The target is a MobC family plasmid mobilization relaxosome protein from Streptosporangiales: MSMSDGGEDTGSSTGSRQVRQRRRQREAVPRPHVVKFVLTEEEHADLRTAAERLGLAHGAYAAEAVLAAARMVNPPMPDPLREALIELMHAAGQVRRIGVNLNQAVAALNATGADPGNLVPYAAACARAVQRLDGIAEGVRKVIR

The starting design is a 70-residue minibinder: SSEAMSILKEINEALVELPFILANPGGDMSEEIERIIESARDLIERAEEAGEEPLKEIAERLLDLIKALQ

The predicted pose of the binder on its target:
Amino acid sequence: MSMSDGGEDTGSSTGSRQVRQRRRQREAVPRPHVVKFVLTEEEHADLRTAAERLGLAHGAYAAEAVLAAARMVNPPMPDPLREALIELMHAAGQVRRIGVNLNQAVAALNATGADPGNLVPYAAACARAVQRLDGIAEGVRKVIR
Amino acid sequence: SSEAMSILKEINEALVELPFILANPGGDMSEEIERIIESARDLIERAEEAGEEPLKEIAERLLDLIKALQ
Repeated sequence: MSMSDGGEDTGSSTGSRQVRQRRRQREAVPRPHVVKFVLTEEEHADLRTAAERLGLAHGAYAAEAVLAAARMVNPPMPDPLREALIELMHAAGQVRRIGVNLNQAVAALNATGADPGNLVPYAAACARAVQRLDGIAEGVRKVIR
Repeated sequence: SSEAMSILKEINEALVELPFILANPGGDMSEEIERIIESARDLIERAEEAGEEPLKEIAERLLDLIKALQ
């Protein structure tokens, strides 16, 4: 069906420092046509997250995904190893947060002798961290076999 | 109890090292892995002696996880 025209949606990725092409006539294929669409804040966050997992600017990801749908082929997909690394970094952050809370509880116990309170939330957090890391480890094994 | 809190703290310390090991699959991390295995075994015994069944289970799962990395 017809596409709407208009300017580029949202800002492009920055920080791209491409090897400067030789100056003369070598240019990328022109893209003179613009498609605009509007997103809620949550939809925009989903788009940004998907693009970041692929190392793409928002607009580049959106264009690739739309073209894949139009061509009836698979959209751009995350590299499994990159996905495992992202999940590992999130798990590492979660584990560090648990450790900060535990260190604070232990310091309070040592300073006052007061009962540290309910340990169940800390134990549950550790159990979830083990489970998450176990899943990540299994995923890594499958990728590097 | 203060022993339960100590066991939890040591479980978390072992968990902090795992992302390092998992992120370096081609590296030689055998010394680190062996150290965590020994720690997990110690924690299992301490949790059992303290009657902290949930902590014992967590330490057992930690041991299984780290042994799978050998």

The site is a largely helical, hydrophobic surface formed by target residues between Leu88 and Ile144, where leucines and valines are interspersed with small residues such as Ala92, Ala123 and Cys126. The binder meets it mainly with helix 1, supported by helix 3. Residues named below with numbers up to 70 are the binder's, and those from 88 upward are the target's. All structures and binding effects described here are computed predictions rather than experimental findings. Each step is compared with the baseline, the best design up to that point.

In this model, N12T appears to leave the binder worse at binding the target. Asn12, on helix 1, forms a hydrogen bond to the backbone of target Val95 and rests against Ile98 and Leu102. The variant has no reliable pose, but the shorter, branched threonine probably cannot reach the same backbone partner. Asn12 stays.

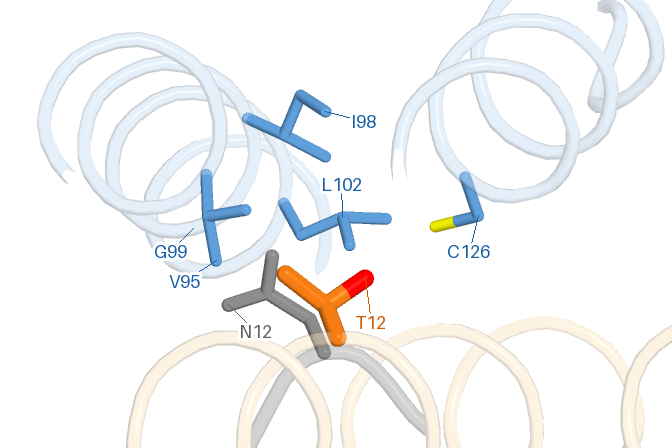
N12T overlaid on the baseline pose near target Val95, Ile98 and Leu102, with the old side chain gray, the new one orange and target residues blue. Dashes in these pictures mark polar contacts in a single prediction; the text follows the consensus of the predictions, so the two can differ.

After M5V, the predicted affinity for the target is lower. Met5, early in helix 1, lies among target Ala105, Val106, Pro116 and Leu119. The valine variant cannot be placed with confidence; a plausible reading is that spanning these residues takes a long, flexible side chain. The baseline is unchanged.

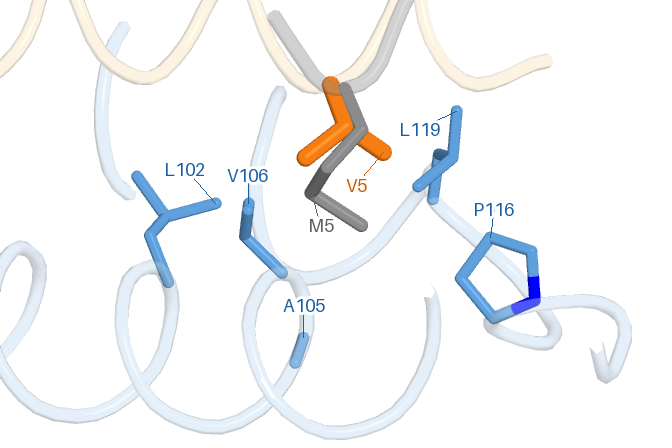
M5V overlaid on the baseline pose, with target Ala105, Val106, Pro116 and Leu119.

L8E is predicted to be unfavorable for binding. Leu8 of helix 1 occupies a hydrophobic patch made by target Leu102, Leu119, Tyr122 and Ala123. No dependable complex emerges with glutamate, whose charge would presumably be costly to bury there, and leucine is kept.

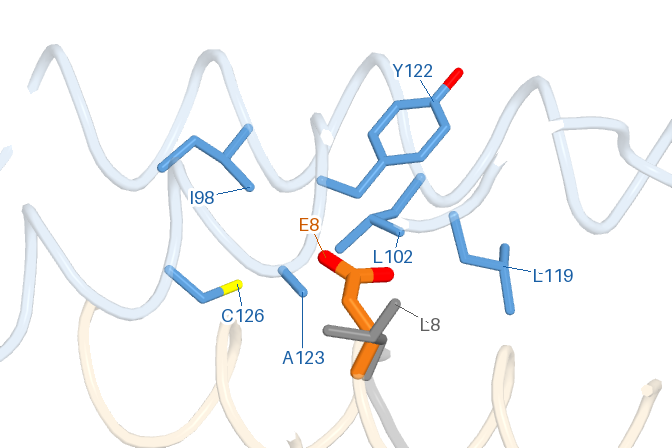
L8E superimposed on the baseline pose beside target Leu102, Leu119, Tyr122 and Ala123.

According to the prediction, L8W makes the binder worse at holding the target. Tryptophan preserves the hydrophobic character of Leu8 but is much larger. Its contacts are uncertain, though the result suggests limited room between target Leu102, Tyr122 and Ala123. The substitution is dropped.

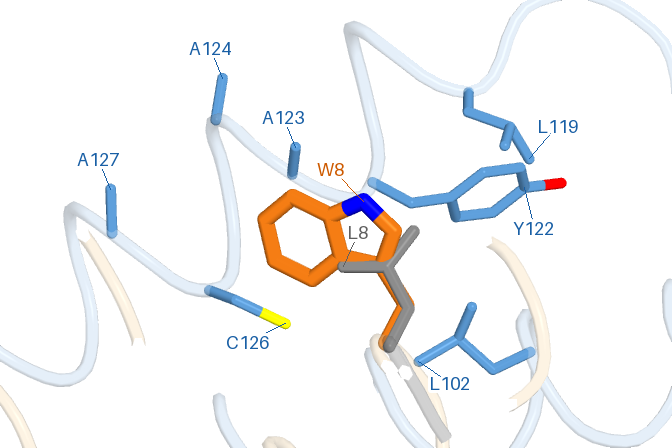
L8W superimposed on the baseline pose, with target Leu102, Tyr122, Ala123 and Cys126.

Modelled binding after I58R is weaker. Ile58, on helix 3, covers target Ala123 and Ala127, whose methyl groups offer nothing to compensate a charge. That mismatch may explain why the arginine variant finds no convincing pose. Ile58 remains.

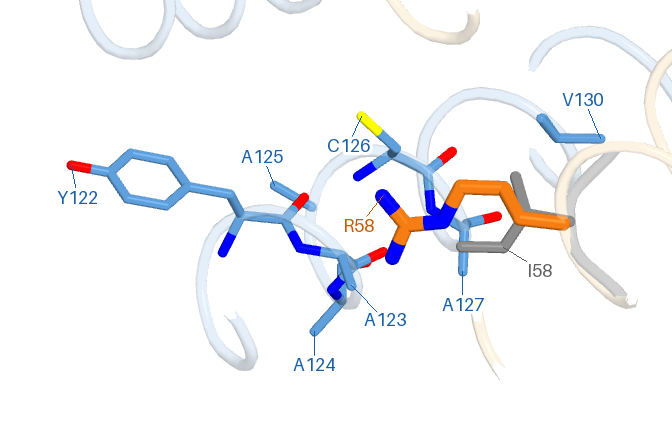
I58R laid onto the baseline pose near target Ala123, Cys126 and Ala127.

As a result of R61M, predicted affinity decreases. Arg61 of helix 3 only grazes target Ala127, Val130 and Gln131, and the variant's placement is unresolved. Such slight contacts do not explain the loss. Arginine is retained.

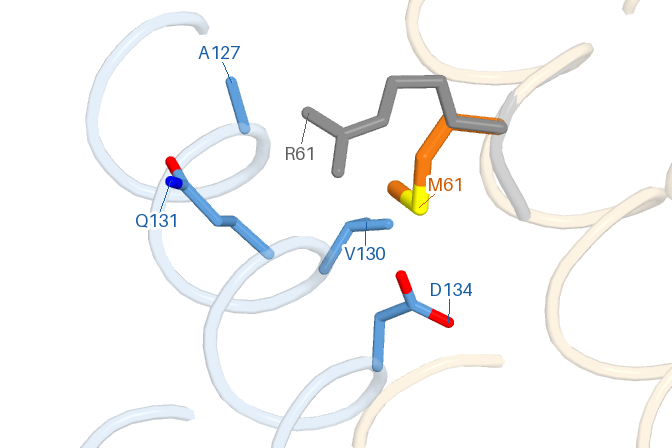
R61M laid onto the baseline pose, with target Ala127, Val130, Gln131 and Asp134.

In this model, L65N appears to leave the binder less able to bind. Leu65, further along helix 3, leans on target Leu133 and Asp134. Asparagine gives no trustworthy pose and, being polar, is probably a poorer partner for Leu133. The starting design remains the baseline.

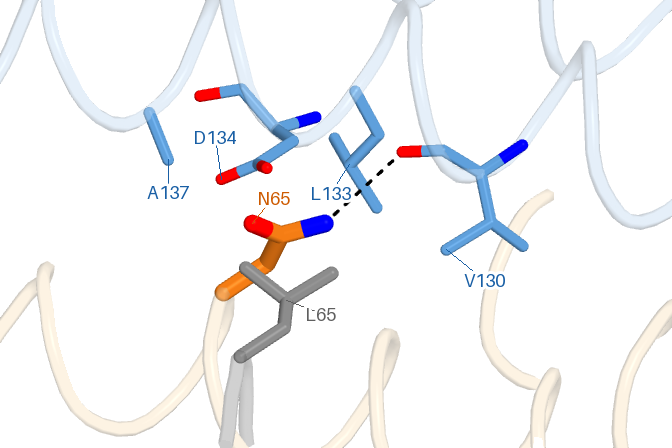
L65N beside target Val130, Leu133, Asp134 and Ala137.

After L15M, the predicted affinity is much higher. Leu15, on helix 1, contacts target Val95, Cys126 and Val130; methionine keeps these partners and extends to Ala129 and Leu133. Its longer, unbranched chain seems to fill hydrophobic space that leucine leaves open. The surrounding packing also shifts: binder Met5 gains target Tyr122, and binder Leu8 and Ile58 both gain Cys126, while Leu8 loses Leu119 and Pro19 loses Leu88. L15M enters the baseline.

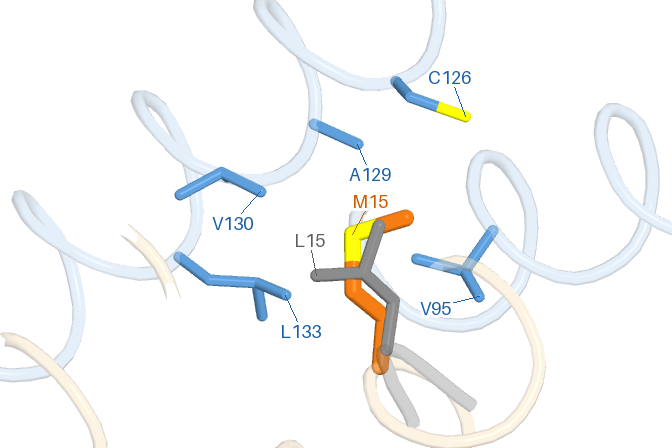
L15M among target Val95, Cys126, Ala129, Val130 and Leu133.

K9L is computed to be favorable for binding. At this helix 1 position, both lysine and leucine merely brush target Leu102, Asn103 and Val106, so the contacts do not account for the gain. Leucine may be better suited to the partly nonpolar surroundings, or may steady the helix. It is carried forward with Met15.

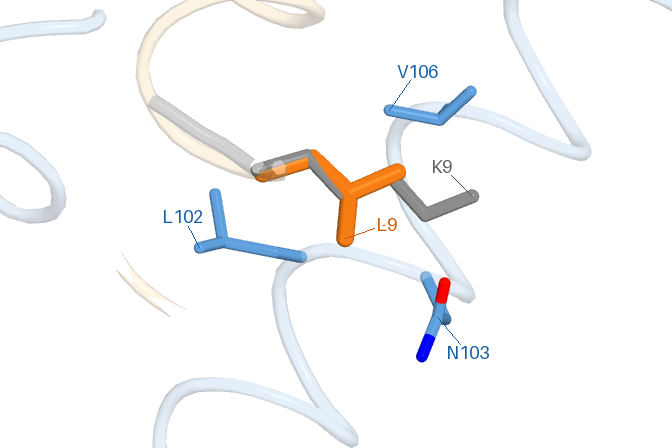
K9L next to target Leu102, Asn103 and Val106.

According to the prediction, L8F makes the binder far worse at holding the target. Leu8 now sits against target Leu102, Tyr122, Ala123 and Cys126, whereas the phenylalanine variant has no well-defined pose. As with tryptophan, a rigid aromatic ring seems not to fit, and leucine stays.

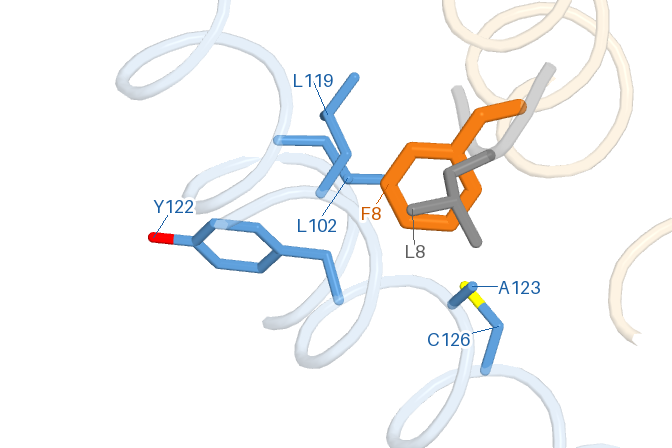
L8F with target Leu102, Tyr122, Ala123 and Cys126.

Binding after S1D is expected to be weaker. The binder's first residue lies in a loop and makes only glancing contact with target Pro116 and Leu119, whether it is serine or aspartate. The contacts leave this result unexplained, and Ser1 is kept.

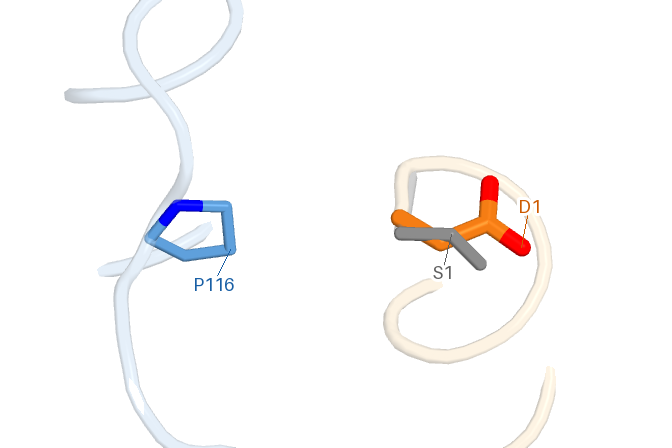
S1D near target Pro116.

As a result of I58D, computed affinity decreases sharply. Ile58 packs against target Ala123, Cys126 and Ala127 in this baseline, and no reliable arrangement is found for aspartate. Since charges of both signs fare poorly, the patch probably calls for a nonpolar partner. The baseline stands.

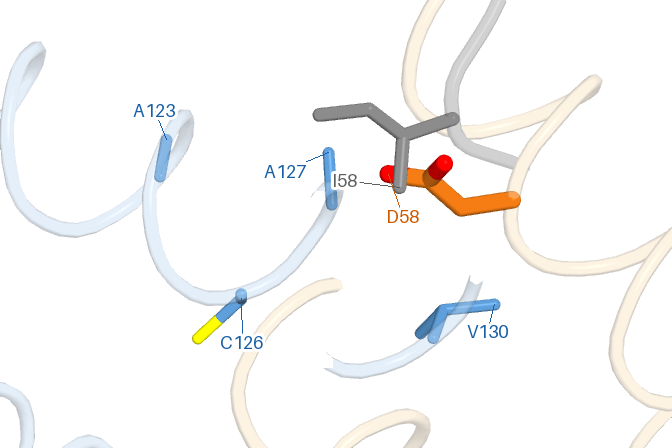
I58D facing target Ala123, Cys126, Ala127 and Val130.

In this model, N12H appears to leave the binder far worse at binding the target. Histidine can form hydrogen bonds, but its ring may be unable to reproduce the bond to the target's Val95 backbone while fitting beside Ile98 and Leu102. Its pose is uncertain. Together with threonine, it suggests that the geometry of Asn12 matters beyond its polarity, and asparagine remains.

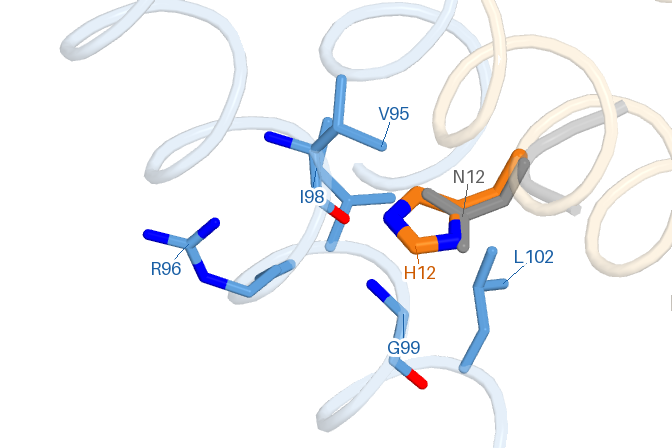
N12H overlaid on the baseline pose, with target Val95, Ile98, Gly99 and Leu102.

After P19V, the modelled affinity is higher. Pro19, within helix 1, touches target Ala92 and Leu133; valine keeps Ala92 and trades Leu133 for Leu88. Binder Ile11 regains its starting contact with target Cys126, while binder Leu8 loses Cys126 and Val16 loses Val95. The benefit could come from this repacking or from restoring the backbone NH that proline lacks. Val19 joins Leu9 and Met15 in the baseline.

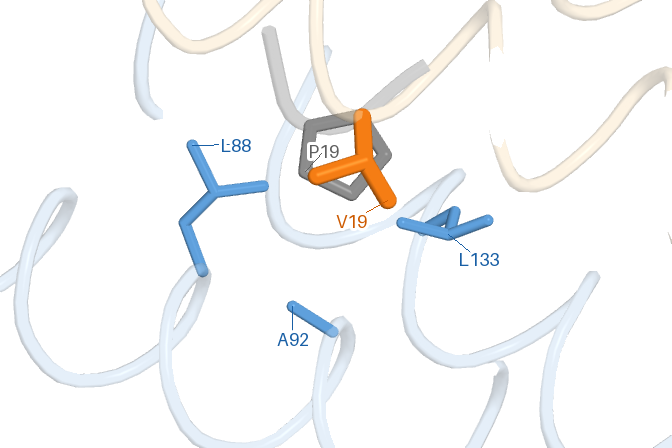
P19V beside target Leu88, Ala92 and Leu133.

L8P is predicted to be strongly unfavorable for binding. The variant cannot be positioned reliably. Proline likely distorts helix 1 as well as giving up leucine's packing against target Leu102, Tyr122 and Ala123. Leu8 is again retained.

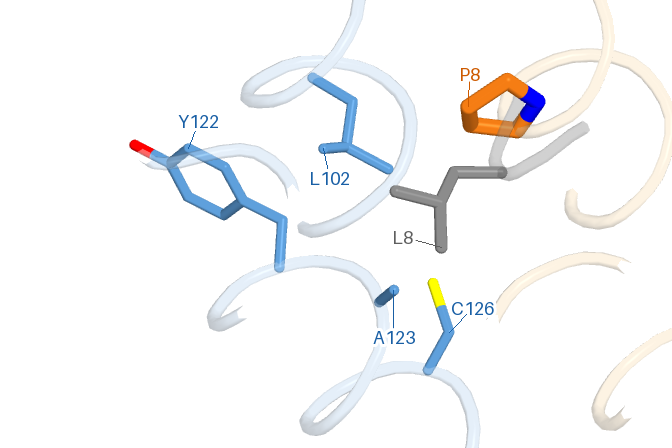
L8P near target Leu102, Tyr122, Ala123 and Cys126.

According to the prediction, V19F makes the binder much worse at holding the target. Val19 fits against target Leu88 and Ala92, where a phenyl ring is probably too bulky, although no firm pose is available to confirm a clash. Valine stays.

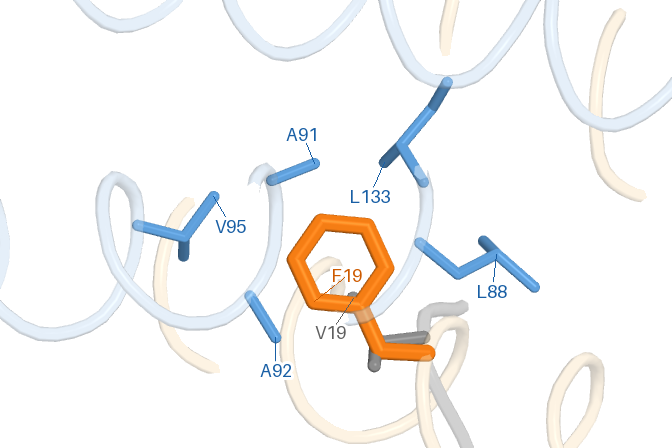
V19F among target Leu88, Ala91, Ala92, Val95 and Leu133.

Predicted binding after L9Q is about the same. In the current baseline, Leu9 packs against target Leu102 and Val106. Glutamine keeps Val106 and exchanges the Leu102 contact for a hydrogen bond to Asn103, and these effects may roughly cancel. Either uncharged residue thus seems acceptable, and the baseline keeps leucine.

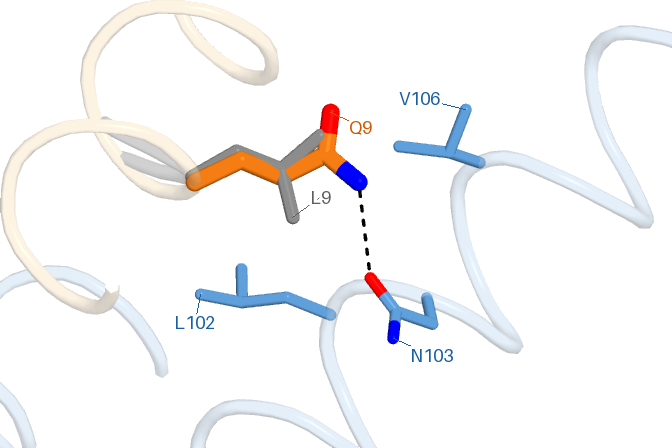
L9Q with target Leu102, Asn103 and Val106.

With P54K, computed affinity roughly holds. Pro54, on helix 3, has no persistent contact with the target, and lysine only skims Ala123 and Ala127. The position appears peripheral, and the substitution is not adopted.

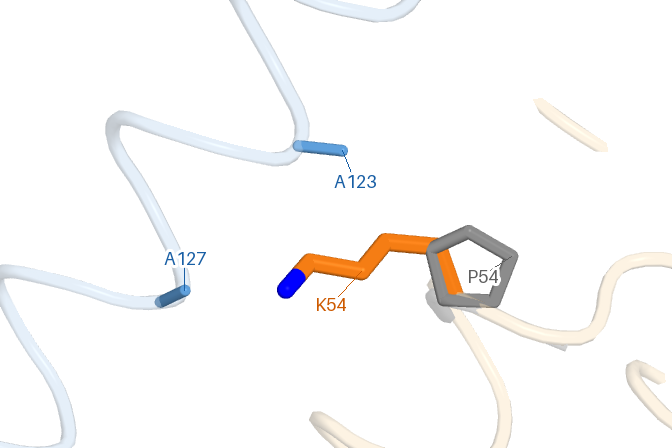
P54K near target Ala123 and Ala127.

The best design of the series, predicted to bind far better than the start, carries K9L+L15M+P19V: SSEAMSILLEINEAMVELVFILANPGGDMSEEIERIIESARDLIERAEEAGEEPLKEIAERLLDLIKALQ

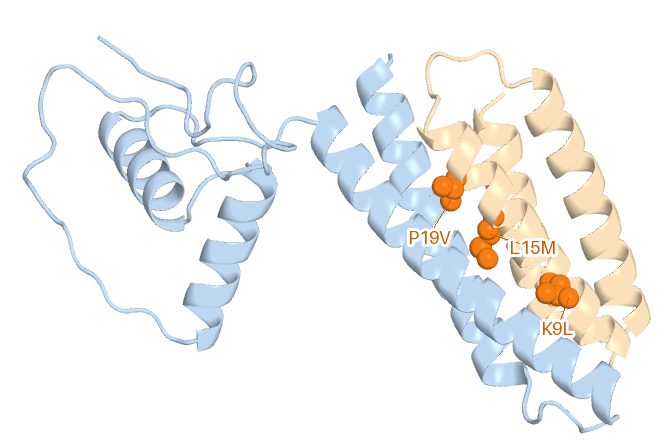
The final complex, with the target pale blue, the binder pale orange and the side chains of K9L+L15M+P19V as orange spheres.

Against this target, the predictions favor a closely fitted, mostly aliphatic face on binder helix 1. Methionine suits position 15, where it reaches from target Val95 to Leu133 and gives the largest gain, and position 5, where it spans Val106, Pro116 and Leu119. Position 8 favors leucine and position 19 a compact valine, while Ile11, Leu18 and Leu22 add packing that no substitution tests. Within this face, Asn12 supplies a hydrogen bond to the target backbone, and position 9 accepts leucine or glutamine. On helix 3, the predictions favor nonpolar Ile58 and Leu65 against the target stretch from Ala123 to Ala137. They also prefer keeping binder Ser1 and Arg61, for reasons the contacts do not reveal. They disfavor charge at positions 8 and 58, aromatic bulk at 8 and 19, proline at 8, a short side chain at 5, a polar one at 65, and threonine or histidine in place of Asn12.